Case study: an antibody Fv against a NIPSNAP family protein

The target is a NIPSNAP family protein from Actinomycetes, and the sequence shown may be only one domain of it. The binder is an antibody Fv, a heavy-chain variable domain (H:) paired with a light-chain one (L:). Structures and binding changes alike are computed predictions, and no experiment has confirmed them.

The target sequence: MSAPDTHPPQLELRRYHAVSGRYEALLDRFEQHTLGLFTRHHMTSLGYWTPENEPDVLVYLLRHDGDPTENWAAFQDDPEWQRVKELTTADGPLTVSIESTFLRETRLNESLPA

The starting binder, heavy chain then light chain: VH: EVKLLESGPGLVQPSQTLSLTCTVSGFSLTSHAVSWVRQPPGKGLEWIAAIYPVGGTYYNSALKSRLSINRDTSKSQVFLKMNSLQTEDTAIYFCTRDGGGYTPAYWGPGTMVTVSS VL: DIQMTQSPPSLSASLGDKVTITCQASQDTDNDRAWYQQKPGKAPRQLIRYASHLNLGTPSRFSGSGSGRDFSFSISNVASEDIASYYCLQSLALWTFGAGTKLEIK

The predicted pose of the binder on its target:
């Protein structure tokens, strides 16, 4: 057995599809609010990207310390996050959809060059 | 006290244009979004259109080509127009104000619109 | 658009039962979900927002739970005043209601 009661960090790949014309507003919400709230709730940002052929899509990778279900529940119930969502959607929705995929490591990570 | 009240023609003929008015009180149209939601007799709820505080408008994609939502903020009124009416547009039409969770929290009593020859 | 599949379309219960209504979204809805009660001839009334937060005046025997794609609404200790139709709503994107569930009491 490896370390007791400690889950390996779980990686979560997320895709936000912004409403047409609202992509920059979505990035602003992340920069000004969401990134800090992720850190508060044990979610570490590993990177943020937009696919070259999908200009309204934000792709990002999170590492969860602890149980992702508990992390997301705490994040979603945070009064600051609820205020931020209400403030940033006062002129309409920001997102068309959100997709989430949890990832587990493969042995290939041990084969990567140092 | 937040109130919304719909008014409309009641009976209209197919191919005509529906014009509905939502008169609001207890809040400003520049502070809260107002939406229209309809319900055909015996059926479920269908969101149709919204107008947001700075004037942005959004429409149900299936109805978008026939809809126009506008407002007069000084009269506290929101207007819905729907062109090319069909009998399946027969429904109770509600106007709603947003609330917590960016969801319809306050509702008017609705106005019945019957599209019939 | 996000499709919402609500089940069952109708439900018959005895007083004091626990009943559960489910909705499935075609995409993740985060916690941007609400539940509505509509009595015949009346406008809908919001019972729950943010997936599980009871609105003021909503009895504590009502609850919402589940994930962003598979979620449910429950009434414990069903009472005669609970005879109504119930609707789920997602507000992640442009609003979509479930088709509704009519609750009857035997």
């Amino acid at each position: 057995m490896s370390a007791p009661d400690t889950h390996p960090p779980q990686l979560e790949l997320r895709r936000y599809h912004a409403v047409s014309g609202r992509y920059e507003a979505l990035l602003d919400r992340f920069e000004q609010h969401t990134l800090g709230l992720f850190t508060r709730h044990h979610m570490t940002s590993l990177g943020y990207w937009t696919p070259e052929n999908e200009p309204d899509v934000l792709v990002y990778l999170l590492r969860h310390d602890g149980d992702p279900t508990e992390n997301w529940a705490a994040f979603q119930d945070d009064p600051e996050w609820q205020r931020v969502k209400e403030l940033t959607t006062a002129d309409g929705p920001l997102t068309v959809s959100i997709e989430s995929t949890f990832l587990r490591e493969t042995r290939l990570n041990e084969s990567l060059p140092a | 006290e937040v109130k919304l009240l719909e008014s409309g023609p009641g009976l209209v003929q197919p191919s005509q244009t529906l014009s509905l008015t939502c008169t609001v009180s207890g809040f400003s149209l520049t502070s809260h979004a107002v939406s229209w939601v309809r319900q055909p007799p015996g059926k479920g709820l269908e969101w149709i259109a919204a107008i947001y505080p700075v004037g942005g408008t959004y429409y149900n994609s299936a109805l978008k080509s026939r809809l126009s939502i506008n407002r007069d903020t000084s009269k506290s009124q929101v207007f819905l127009k729907m062109n090319s009416l069909q009998t399946e547009d027969t429904a109770i039409y509600f106007c709603t104000r947003d609330g917590g969770g960016y969801t319809p929290a306050y509702w008017g009593p609705g106005t019945m619109v019957t599209v019939s020859s | 658009d996000i499709q919402m599949t609500q089940s069952p379309p109708s439900l018959s219960a005895s007083l004091g039962d626990k009943v559960t209504i489910t909705c499935q979204a075609s995409q993740d809805t985060d916690n941007d979900r609400a539940w509505y009660q509509q009595k015949p001839g009346k406008a809908p009334r919001q019972l729950i927002r943010y997936a599980s937060h009871l609105n003021l005046g909503t009895p504590s025997r009502f609850s919402g739970s589940g994930s962003g794609r598979d979620f449910s609404f429950s009434i414990s200790n069903v009472a005669s005043e609970d005879i109504a139709s119930y609707y789920c709503l997602q507000s992640l994107a442009l609003w979509t209601f479930g088709a509704g569930t009519k609750l009857e009491i035997k």

Binder residues carry the prefix H: or L: and are counted straight along each chain, not by an antibody numbering scheme. Residues without a prefix belong to the target.

In the starting model, the heavy chain covers a target loop and the light chain reaches across a helix to a neighboring strand. In CDR-H2, H:Tyr52 lies against Asp91, Gly92 and Pro93, H:Val54 touches Asp91, and H:Tyr58 contacts Gly92 and Pro93 while hydrogen bonding to the backbone of Asp91. From CDR-H3, H:Tyr102 hydrogen bonds to Lys85 and also touches Glu86. In CDR-L1, L:Asp32 forms a salt bridge with Lys85, L:Asn31 hydrogen bonds to the same lysine, and L:Asp30 hydrogen bonds to Gln76. L:Tyr50 in CDR-L2 meets Gln82 and Glu86. In CDR-L3, L:Leu92 touches Ile98 and its backbone hydrogen bonds to Thr95, while L:Ala93 rests on Val96. L:Gln27 adds a contact with Ser97. This design is the first baseline.

Trial 1 places leucine in place of L:Arg33, in CDR-L1. The arginine has no steady contact with the target. The change ranks far better than the baseline and is carried forward. Leucine has no steady target contact either, so the gain probably comes from within the antibody: this position usually holds a hydrophobic residue facing the domain's interior, which suits leucine better than a charged side chain.

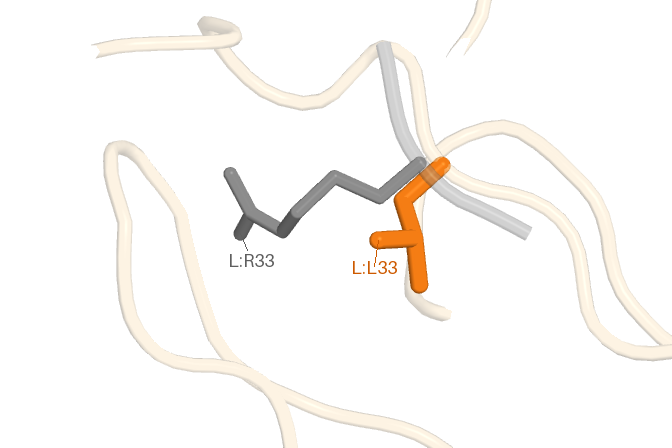
L:Arg33 (gray) and the leucine that replaces it (orange); target residues would be blue, but none is close enough to be drawn. Dashes in these pictures mark polar contacts in a single prediction; a bond that most other predictions lack is treated as absent in the text.

Trial 2 puts isoleucine in place of L:Ala93, the small CDR-L3 residue resting on Val96. It ranks far worse, and the baseline stays. Isoleucine touches more of the target, reaching Thr95, Val96 and Ser97, and H:Tyr102 gains a hydrogen bond to the backbone of Glu86. However, the backbone hydrogen bond from L:Leu92 to Thr95 disappears. The larger side chain may be crowding a tight spot.

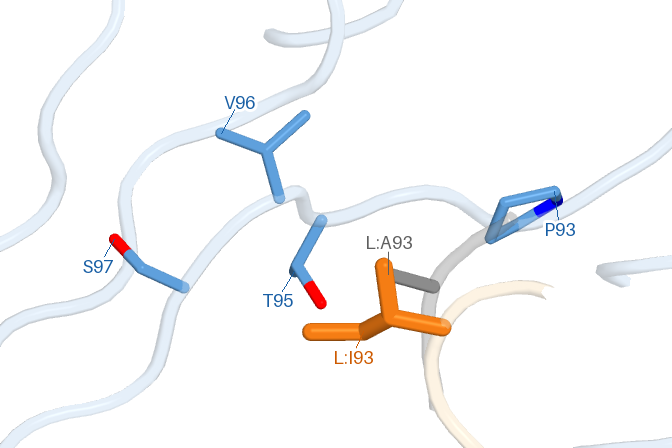
Isoleucine in place of L:Ala93, with target residues Pro93, Thr95, Val96 and Ser97.

Trial 3 tests tryptophan in place of L:Asp32, the CDR-L1 residue whose negative charge pairs with Lys85. The change is computed to be strongly unfavorable and is dropped. The model gives no trustworthy placement for the tryptophan, so its contacts cannot be read. What is certain is that an uncharged ring cannot replace the salt bridge, which may account for much of the loss.

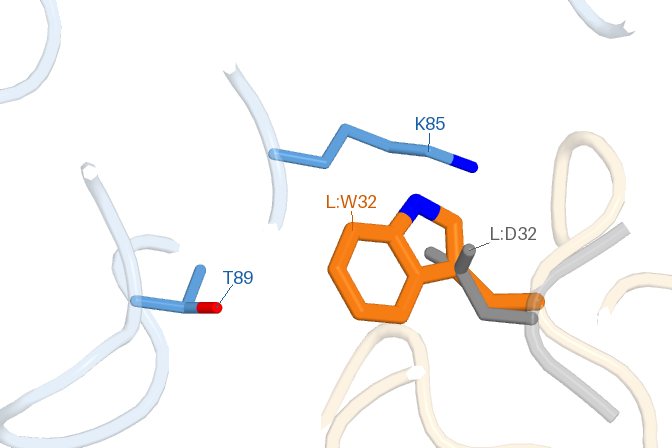
Tryptophan in place of L:Asp32, with target residues Lys85 and Thr89.

Trial 4 combines glycine in place of L:Asp30 with tyrosine in place of L:Ala93. In the baseline, L:Asp30 forms a salt bridge with Arg14, and L:Ala93 touches Val96. The pair ranks worse, so neither change is kept. Glycine leaves only a faint contact with Gln76, although L:Asp28 picks up a salt bridge with Arg14. The new tyrosine touches Val96, Ser97 and Ile98 and hydrogen bonds to the backbone of Ile98. Against that, L:Leu92 loses its backbone hydrogen bond to Thr95, L:His53 its hydrogen bond to Asp77, and H:Tyr102 its contact with Lys85. These losses may outweigh the gains, but the two changes cannot be separated.

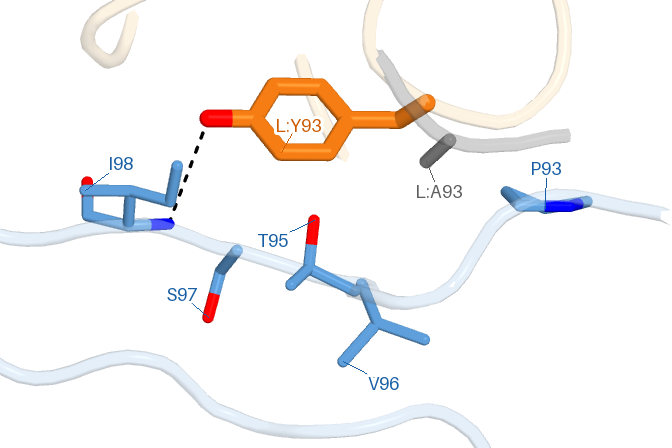
Tyrosine in place of L:Ala93, with target residues Pro93, Thr95, Val96, Ser97 and Ile98.

Trial 5 pairs serine in place of H:Tyr52 with valine in place of L:Asp30. The tyrosine spreads over Asp91, Gly92 and Pro93 from CDR-H2, and the aspartate holds its salt bridge with Arg14. Together the changes rank far worse, and the baseline stands. Neither new side chain can be placed reliably. Serine is too small to cover what a tyrosine covers, and valine has no charge to offer Arg14; either loss could contribute.

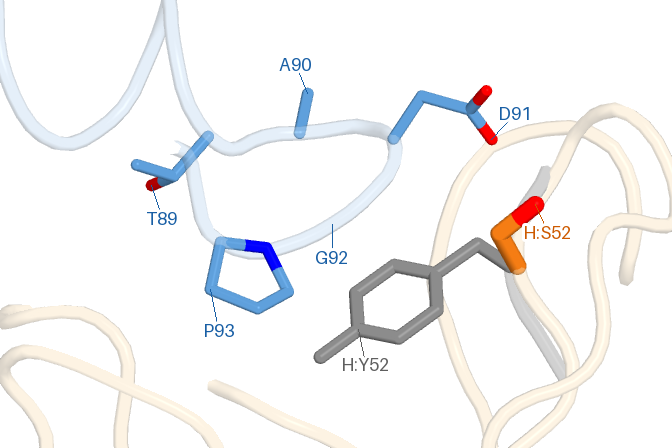
Serine in place of H:Tyr52, with the variant laid onto the earlier design's pose and target residues Thr89, Ala90, Asp91, Gly92 and Pro93.

Trial 6 makes one small cut in CDR-H3: alanine in place of H:Thr103, which has no steady target contact. Small as it is, the change ranks far worse and is not kept. Alanine makes no steady target contact either, so the interface does not explain the result. Lost support for the loop's shape is possible, but the model does not show it.

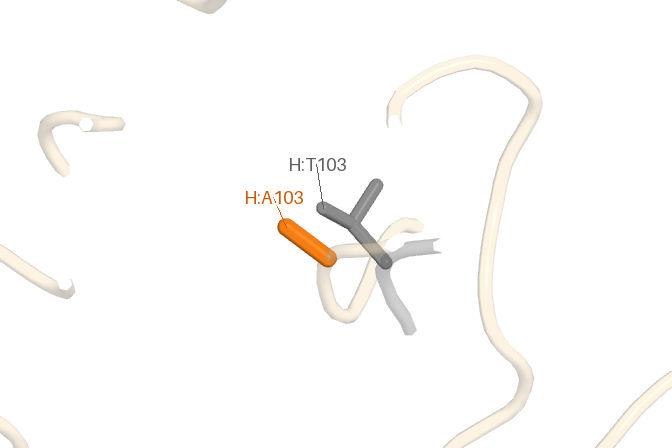
Alanine in place of H:Thr103, with no target residue close enough to be drawn.

Trial 7 makes three changes: isoleucine in place of H:Tyr52, arginine in place of H:Gly55, and tyrosine in place of L:Leu94. H:Tyr52 covers Asp91, Gly92 and Pro93, H:Gly55 has no steady contact, and L:Leu94 touches Pro93 from CDR-L3. The set is computed to be far less favorable than the baseline and is set aside. No new side chain has a dependable position. Isoleucine lacks the aromatic ring and hydroxyl of tyrosine, a plausible part of the loss, though the other two changes may share in it.

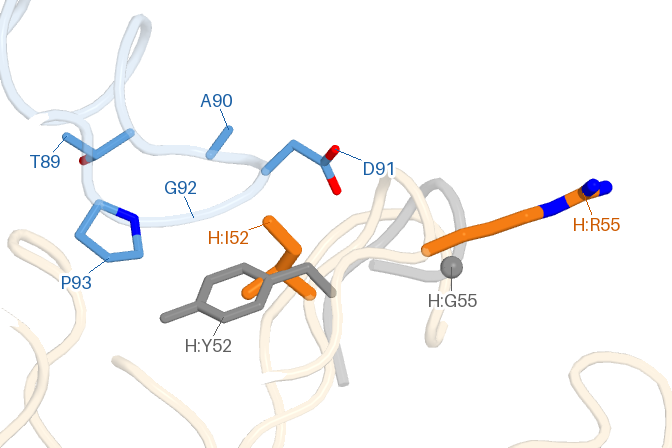
Isoleucine in place of H:Tyr52 and arginine in place of H:Gly55, with the variant laid onto the earlier design's pose and target residues Thr89, Ala90, Asp91, Gly92 and Pro93.

Trial 8 introduces arginine in place of H:Gly56, a CDR-H2 residue without steady contact, and tyrosine in place of L:Leu92, which touches Ile98 and whose backbone hydrogen bonds to Thr95. The combination ranks worse, leaving the baseline unchanged. The new arginine lies against Arg22, and two positive charges side by side are a likely penalty. Tyrosine keeps the contact with Ile98 but not the backbone hydrogen bond. H:Tyr58 gains a contact with Val19, and L:Gln27 touches Ile98 and hydrogen bonds to its backbone, while the links from L:Asp30 to Arg14 and from L:His53 to Asp77 are lost.

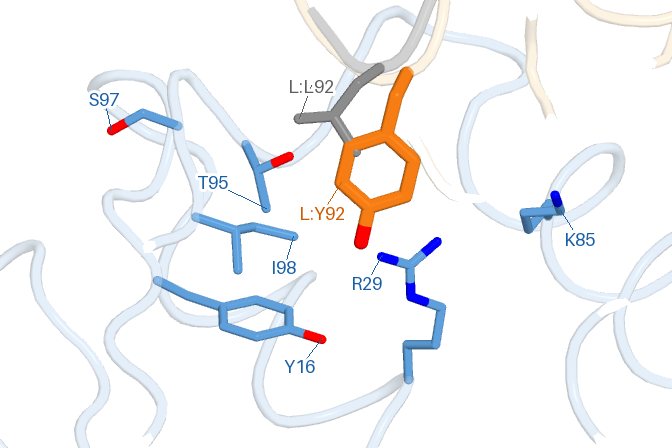
Tyrosine in place of L:Leu92, with target residues Tyr16, Arg29, Lys85, Thr95, Ser97 and Ile98.

Trial 9 has three light-chain changes: aspartate in place of L:Asn31, arginine in place of L:Leu33, and lysine in place of L:His53. L:Asn31 touches Gln76, L:Leu33 has no steady target contact, and L:His53 hydrogen bonds to Asp77. The result ranks worse, and none is carried forward. The new aspartate does gain a salt bridge with Lys85, but the lysine only grazes Gln82, and L:Asp30 exchanges its salt bridge with Arg14 for a hydrogen bond to Gln76. The arginine again makes no steady target contact; returning a charge to position 33 may be part of the cost, though the trial does not isolate it.

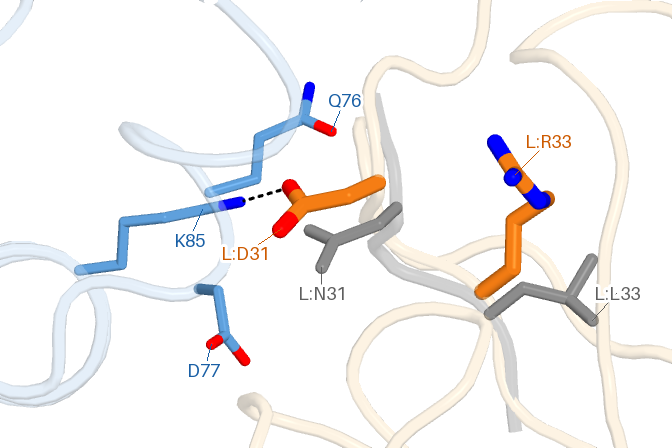
Aspartate in place of L:Asn31 and arginine in place of L:Leu33, with target residues Gln76, Asp77 and Lys85.

Trial 10 sets lysine in place of H:Val54 and serine in place of H:Gly101. In CDR-H2 the valine touches Asp91; in CDR-H3 the glycine only brushes Glu86. The pair ranks better, and both changes join the baseline. The lysine still touches Asp91 and now forms a salt bridge with it, alongside a hydrogen bond from its own backbone. Serine touches Glu86 as lightly as glycine did. A positive charge facing an aspartate is the likeliest source of the gain, although serine's share is unknown. In the light chain, L:Asn31 takes up a hydrogen bond to Asp77 as L:His53 gives one up.

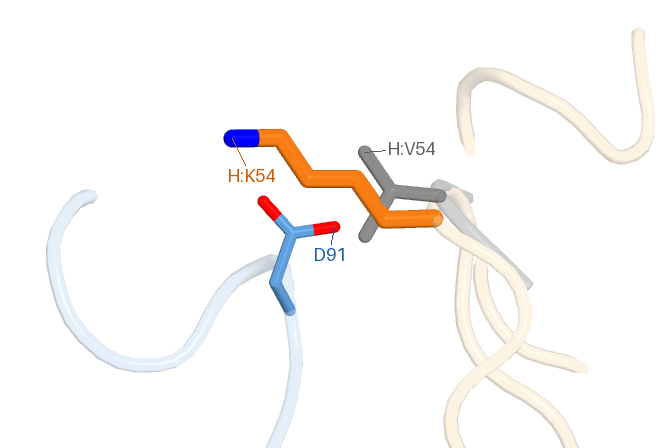
Lysine in place of H:Val54, with target residue Asp91.

Trial 11 tries leucine in place of H:Thr57, which has no steady target contact, with alanine in place of H:Gly100, which makes slight contact with Glu86. The outcome is about level with the baseline, which is retained without these changes. Leucine finds no steady contact, and alanine meets Glu86 as faintly as glycine did. L:Asn31 loses its hydrogen bond to Asp77. With so little altered at the interface, a near-neutral result is unsurprising.

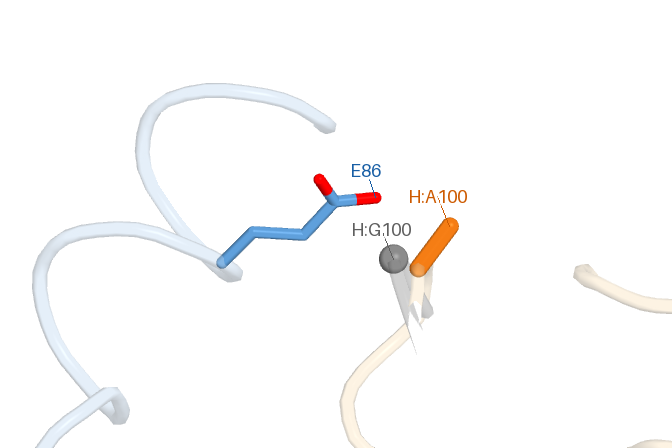
Alanine in place of H:Gly100, with target residue Glu86.

Trial 12 brings together alanine in place of H:Gly100, arginine in place of L:His53, and isoleucine in place of L:Ala93. The glycine lightly meets Glu86, the histidine now has no steady contact, and L:Ala93 touches Val96. This set ranks far worse and is rejected. Arginine comes only marginally near Asp77, and isoleucine touches Val96 and Ser97. H:Pro53 gains a contact with Asp91, but L:Leu92 again loses its backbone hydrogen bond to Thr95. Crowding by isoleucine would fit, though three changes are mixed here.

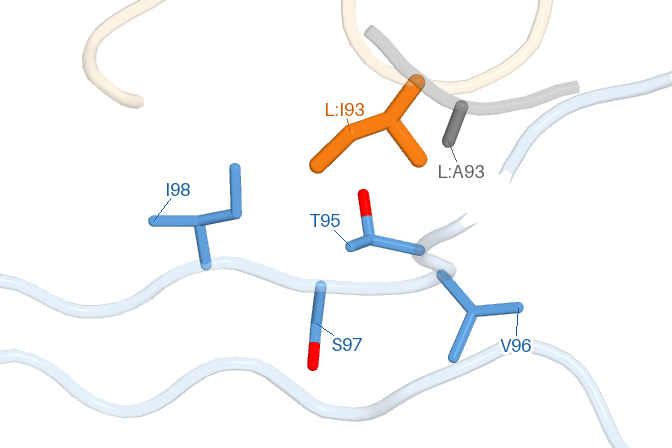
Isoleucine in place of L:Ala93, with target residues Thr95, Val96, Ser97 and Ile98.

Trial 13 repeats alanine in place of H:Gly100 and arginine in place of L:His53, now with glutamate in place of L:Asp32. The glycine and histidine start as in the previous trial, and L:Asp32 holds its salt bridge with Lys85. The trio ranks better, and all three changes enter the baseline. Glutamate preserves the salt bridge. The arginine now touches Ala73, hydrogen bonds to Gln76 and forms a salt bridge with Asp77, a good match of charge that may underlie the improvement. H:Pro53 and H:Lys54 gain contacts with Ala90, including a hydrogen bond between the backbones of H:Lys54 and Ala90. In exchange, H:Lys54 loses its backbone hydrogen bond to Asp91, H:Tyr58 its contact with Pro93, and H:Tyr102 its hydrogen bond to Lys85.

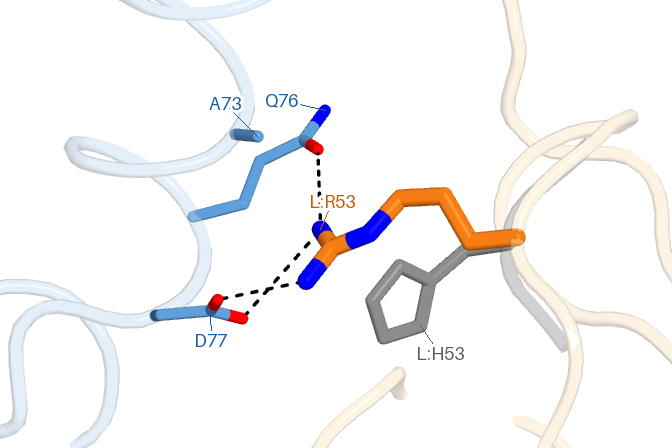
Arginine in place of L:His53, with the old binder laid onto the new pose and target residues Ala73, Gln76 and Asp77.

Trial 14 replaces H:Tyr58 with leucine and L:Ser91 with aspartate. The tyrosine, in CDR-H2, hydrogen bonds to Arg22 and to the backbone of Asp91, and touches Asp91 and Gly92; the serine, in CDR-L3, has no steady contact. The pair ranks far worse and is discarded. Neither new residue has a reliable modelled position. Leucine cannot form the side-chain hydrogen bonds that tyrosine makes, a probable contributor, but the aspartate may also matter.

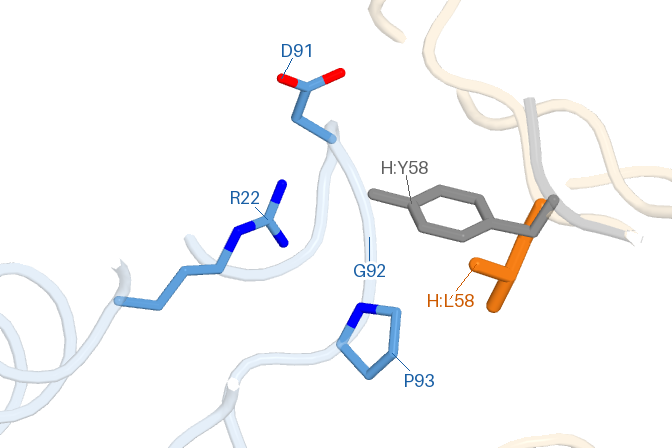
Leucine in place of H:Tyr58, with the variant laid onto the earlier design's pose and target residues Arg22, Asp91, Gly92 and Pro93.

Trial 15 couples serine in place of H:Gly99, in CDR-H3, with aspartate in place of L:Ser91. Neither original residue makes steady contact. The outcome is strongly unfavorable by computation, and the baseline holds. The new residues make no steady contact either, yet the whole binder shifts. H:Lys54 and H:Pro53 lose their contacts with Ala90, while H:Lys54 and H:Ser101 gain backbone hydrogen bonds to Asp91 and Glu86, and H:Tyr58 touches Pro93. The contacts do not reveal which change causes the shift.

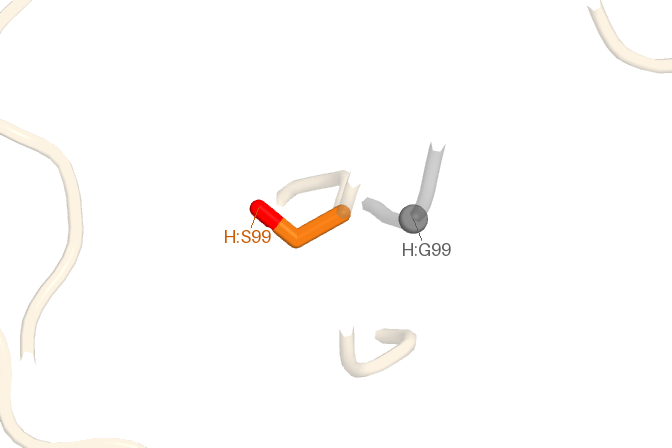
Serine in place of H:Gly99, with the old binder laid onto the new pose and no target residue close enough to be drawn.

Trial 16 returns to leucine in place of H:Tyr58, this time with aspartate in place of L:Asn55, a CDR-L2 residue without steady contact. H:Tyr58 has the same bonds to Arg22 and Asp91 as before. Again the design ranks far worse, and the baseline is unchanged. Leucine touches only Pro93, and the aspartate makes no steady contact. Elsewhere, L:Asp28 loses a backbone-to-backbone hydrogen bond with Ile98, and L:Leu94 its contact with Pro93. The missing polar bonds of tyrosine are a reasonable explanation, without excluding a part for the aspartate.

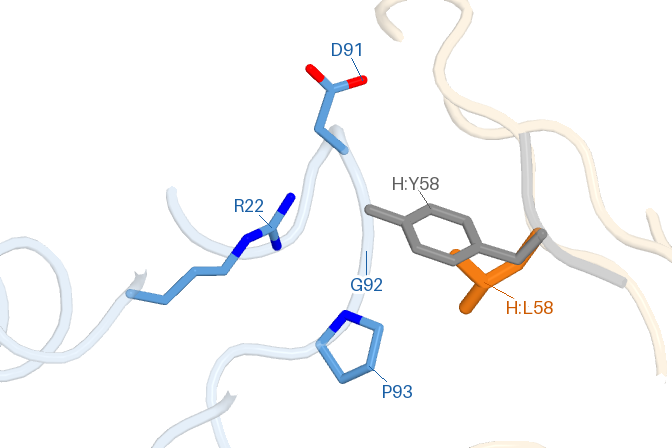
Leucine in place of H:Tyr58, with target residues Arg22, Asp91, Gly92 and Pro93.

Trial 17 changes one residue: tyrosine in place of H:Pro53, the CDR-H2 proline that touches Ala90. It ranks far worse and is not adopted. On paper the contacts improve, since tyrosine touches Glu86 and Ala90 and adds a backbone-to-backbone hydrogen bond with Ala90, while H:Tyr102 gains a contact with Glu86. The listed contacts therefore do not explain the loss.

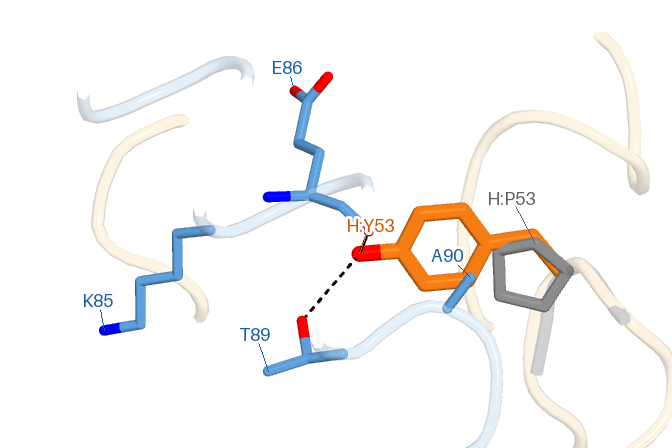
Tyrosine in place of H:Pro53, with target residues Lys85, Glu86, Thr89 and Ala90.

Trial 18 joins alanine in place of H:Thr103, tyrosine in place of L:Asn31, and isoleucine in place of L:Ala93. H:Thr103 has no steady contact, L:Asn31 hydrogen bonds to Gln76, and L:Ala93 lightly meets Thr95 and Val96. The set ranks worse, and the baseline remains. Tyrosine moves onto Trp72, giving up the bond to Gln76, and isoleucine touches Pro93 and Val96. L:Gln27 gains a hydrogen bond to the backbone of Val96, L:Arg49 a salt bridge with Asp77, and H:Tyr58 trades its contact with Asp91 for one with Pro93. The new contacts evidently do not compensate, but no single change can be blamed.

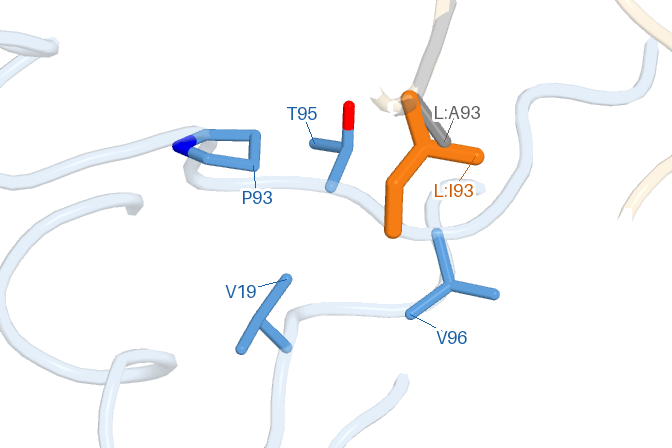
Isoleucine in place of L:Ala93, with target residues Val19, Pro93, Thr95 and Val96.

The best design is therefore the one from trial 13. It carries L:Leu33, H:Lys54, H:Ser101, H:Ala100, L:Glu32 and L:Arg53, and it ranks far better than the starting design.

The final binder, heavy chain then light chain: VH: EVKLLESGPGLVQPSQTLSLTCTVSGFSLTSHAVSWVRQPPGKGLEWIAAIYPKGGTYYNSALKSRLSINRDTSKSQVFLKMNSLQTEDTAIYFCTRDGASYTPAYWGPGTMVTVSS VL: DIQMTQSPPSLSASLGDKVTITCQASQDTDNELAWYQQKPGKAPRQLIRYASRLNLGTPSRFSGSGSGRDFSFSISNVASEDIASYYCLQSLALWTFGAGTKLEIK

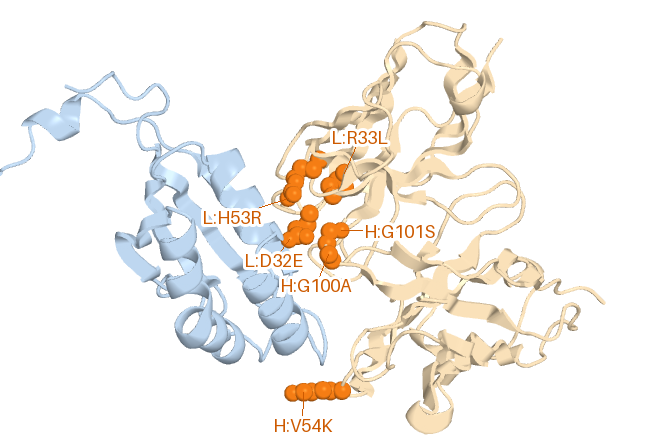
The whole final complex, with the target in pale blue, the binder in pale orange, and the side chains that differ from the start as orange spheres.

For this target, the predictions favor a binder that matches charge at the helix and covers the Ala90 to Pro93 loop with tyrosines. H:Tyr52 and H:Tyr58 carry that loop. Serine and isoleucine at 52, and leucine twice at 58, all fall in far worse designs, though always beside other changes. Lysine at H:54 suits the acidic Asp91, with the caution that it arrived with H:Ser101 and that the final model keeps its contact with Asp91 but not a clear salt bridge.

On the helix, Lys85 wants an acid at L:32: aspartate and glutamate both pair with it, while tryptophan alone ranks far worse. Asp77 appears to welcome arginine at L:53, but only one of the two sets containing it ranks better. An acid at L:30 can pair with Arg14, and both uncharged replacements sit in losing combinations.

Next to the strand, L:93 should stay small. Isoleucine alone ranks far worse there, and every set with a larger residue at this position also loses. Extra contacts are thus no guarantee of a better design, as tyrosine at H:53 also shows. Arginine at H:56 is best avoided because it meets the like charge of Arg22.

Finally, residues that never touch the target still matter. Leucine at L:33 brings a large predicted gain by itself, and H:Thr103 is worth keeping, since alanine alone there ranks far worse for reasons the contacts leave open. Aspartate at L:91 appears only in far worse pairs, so it is a doubtful choice rather than a proven fault.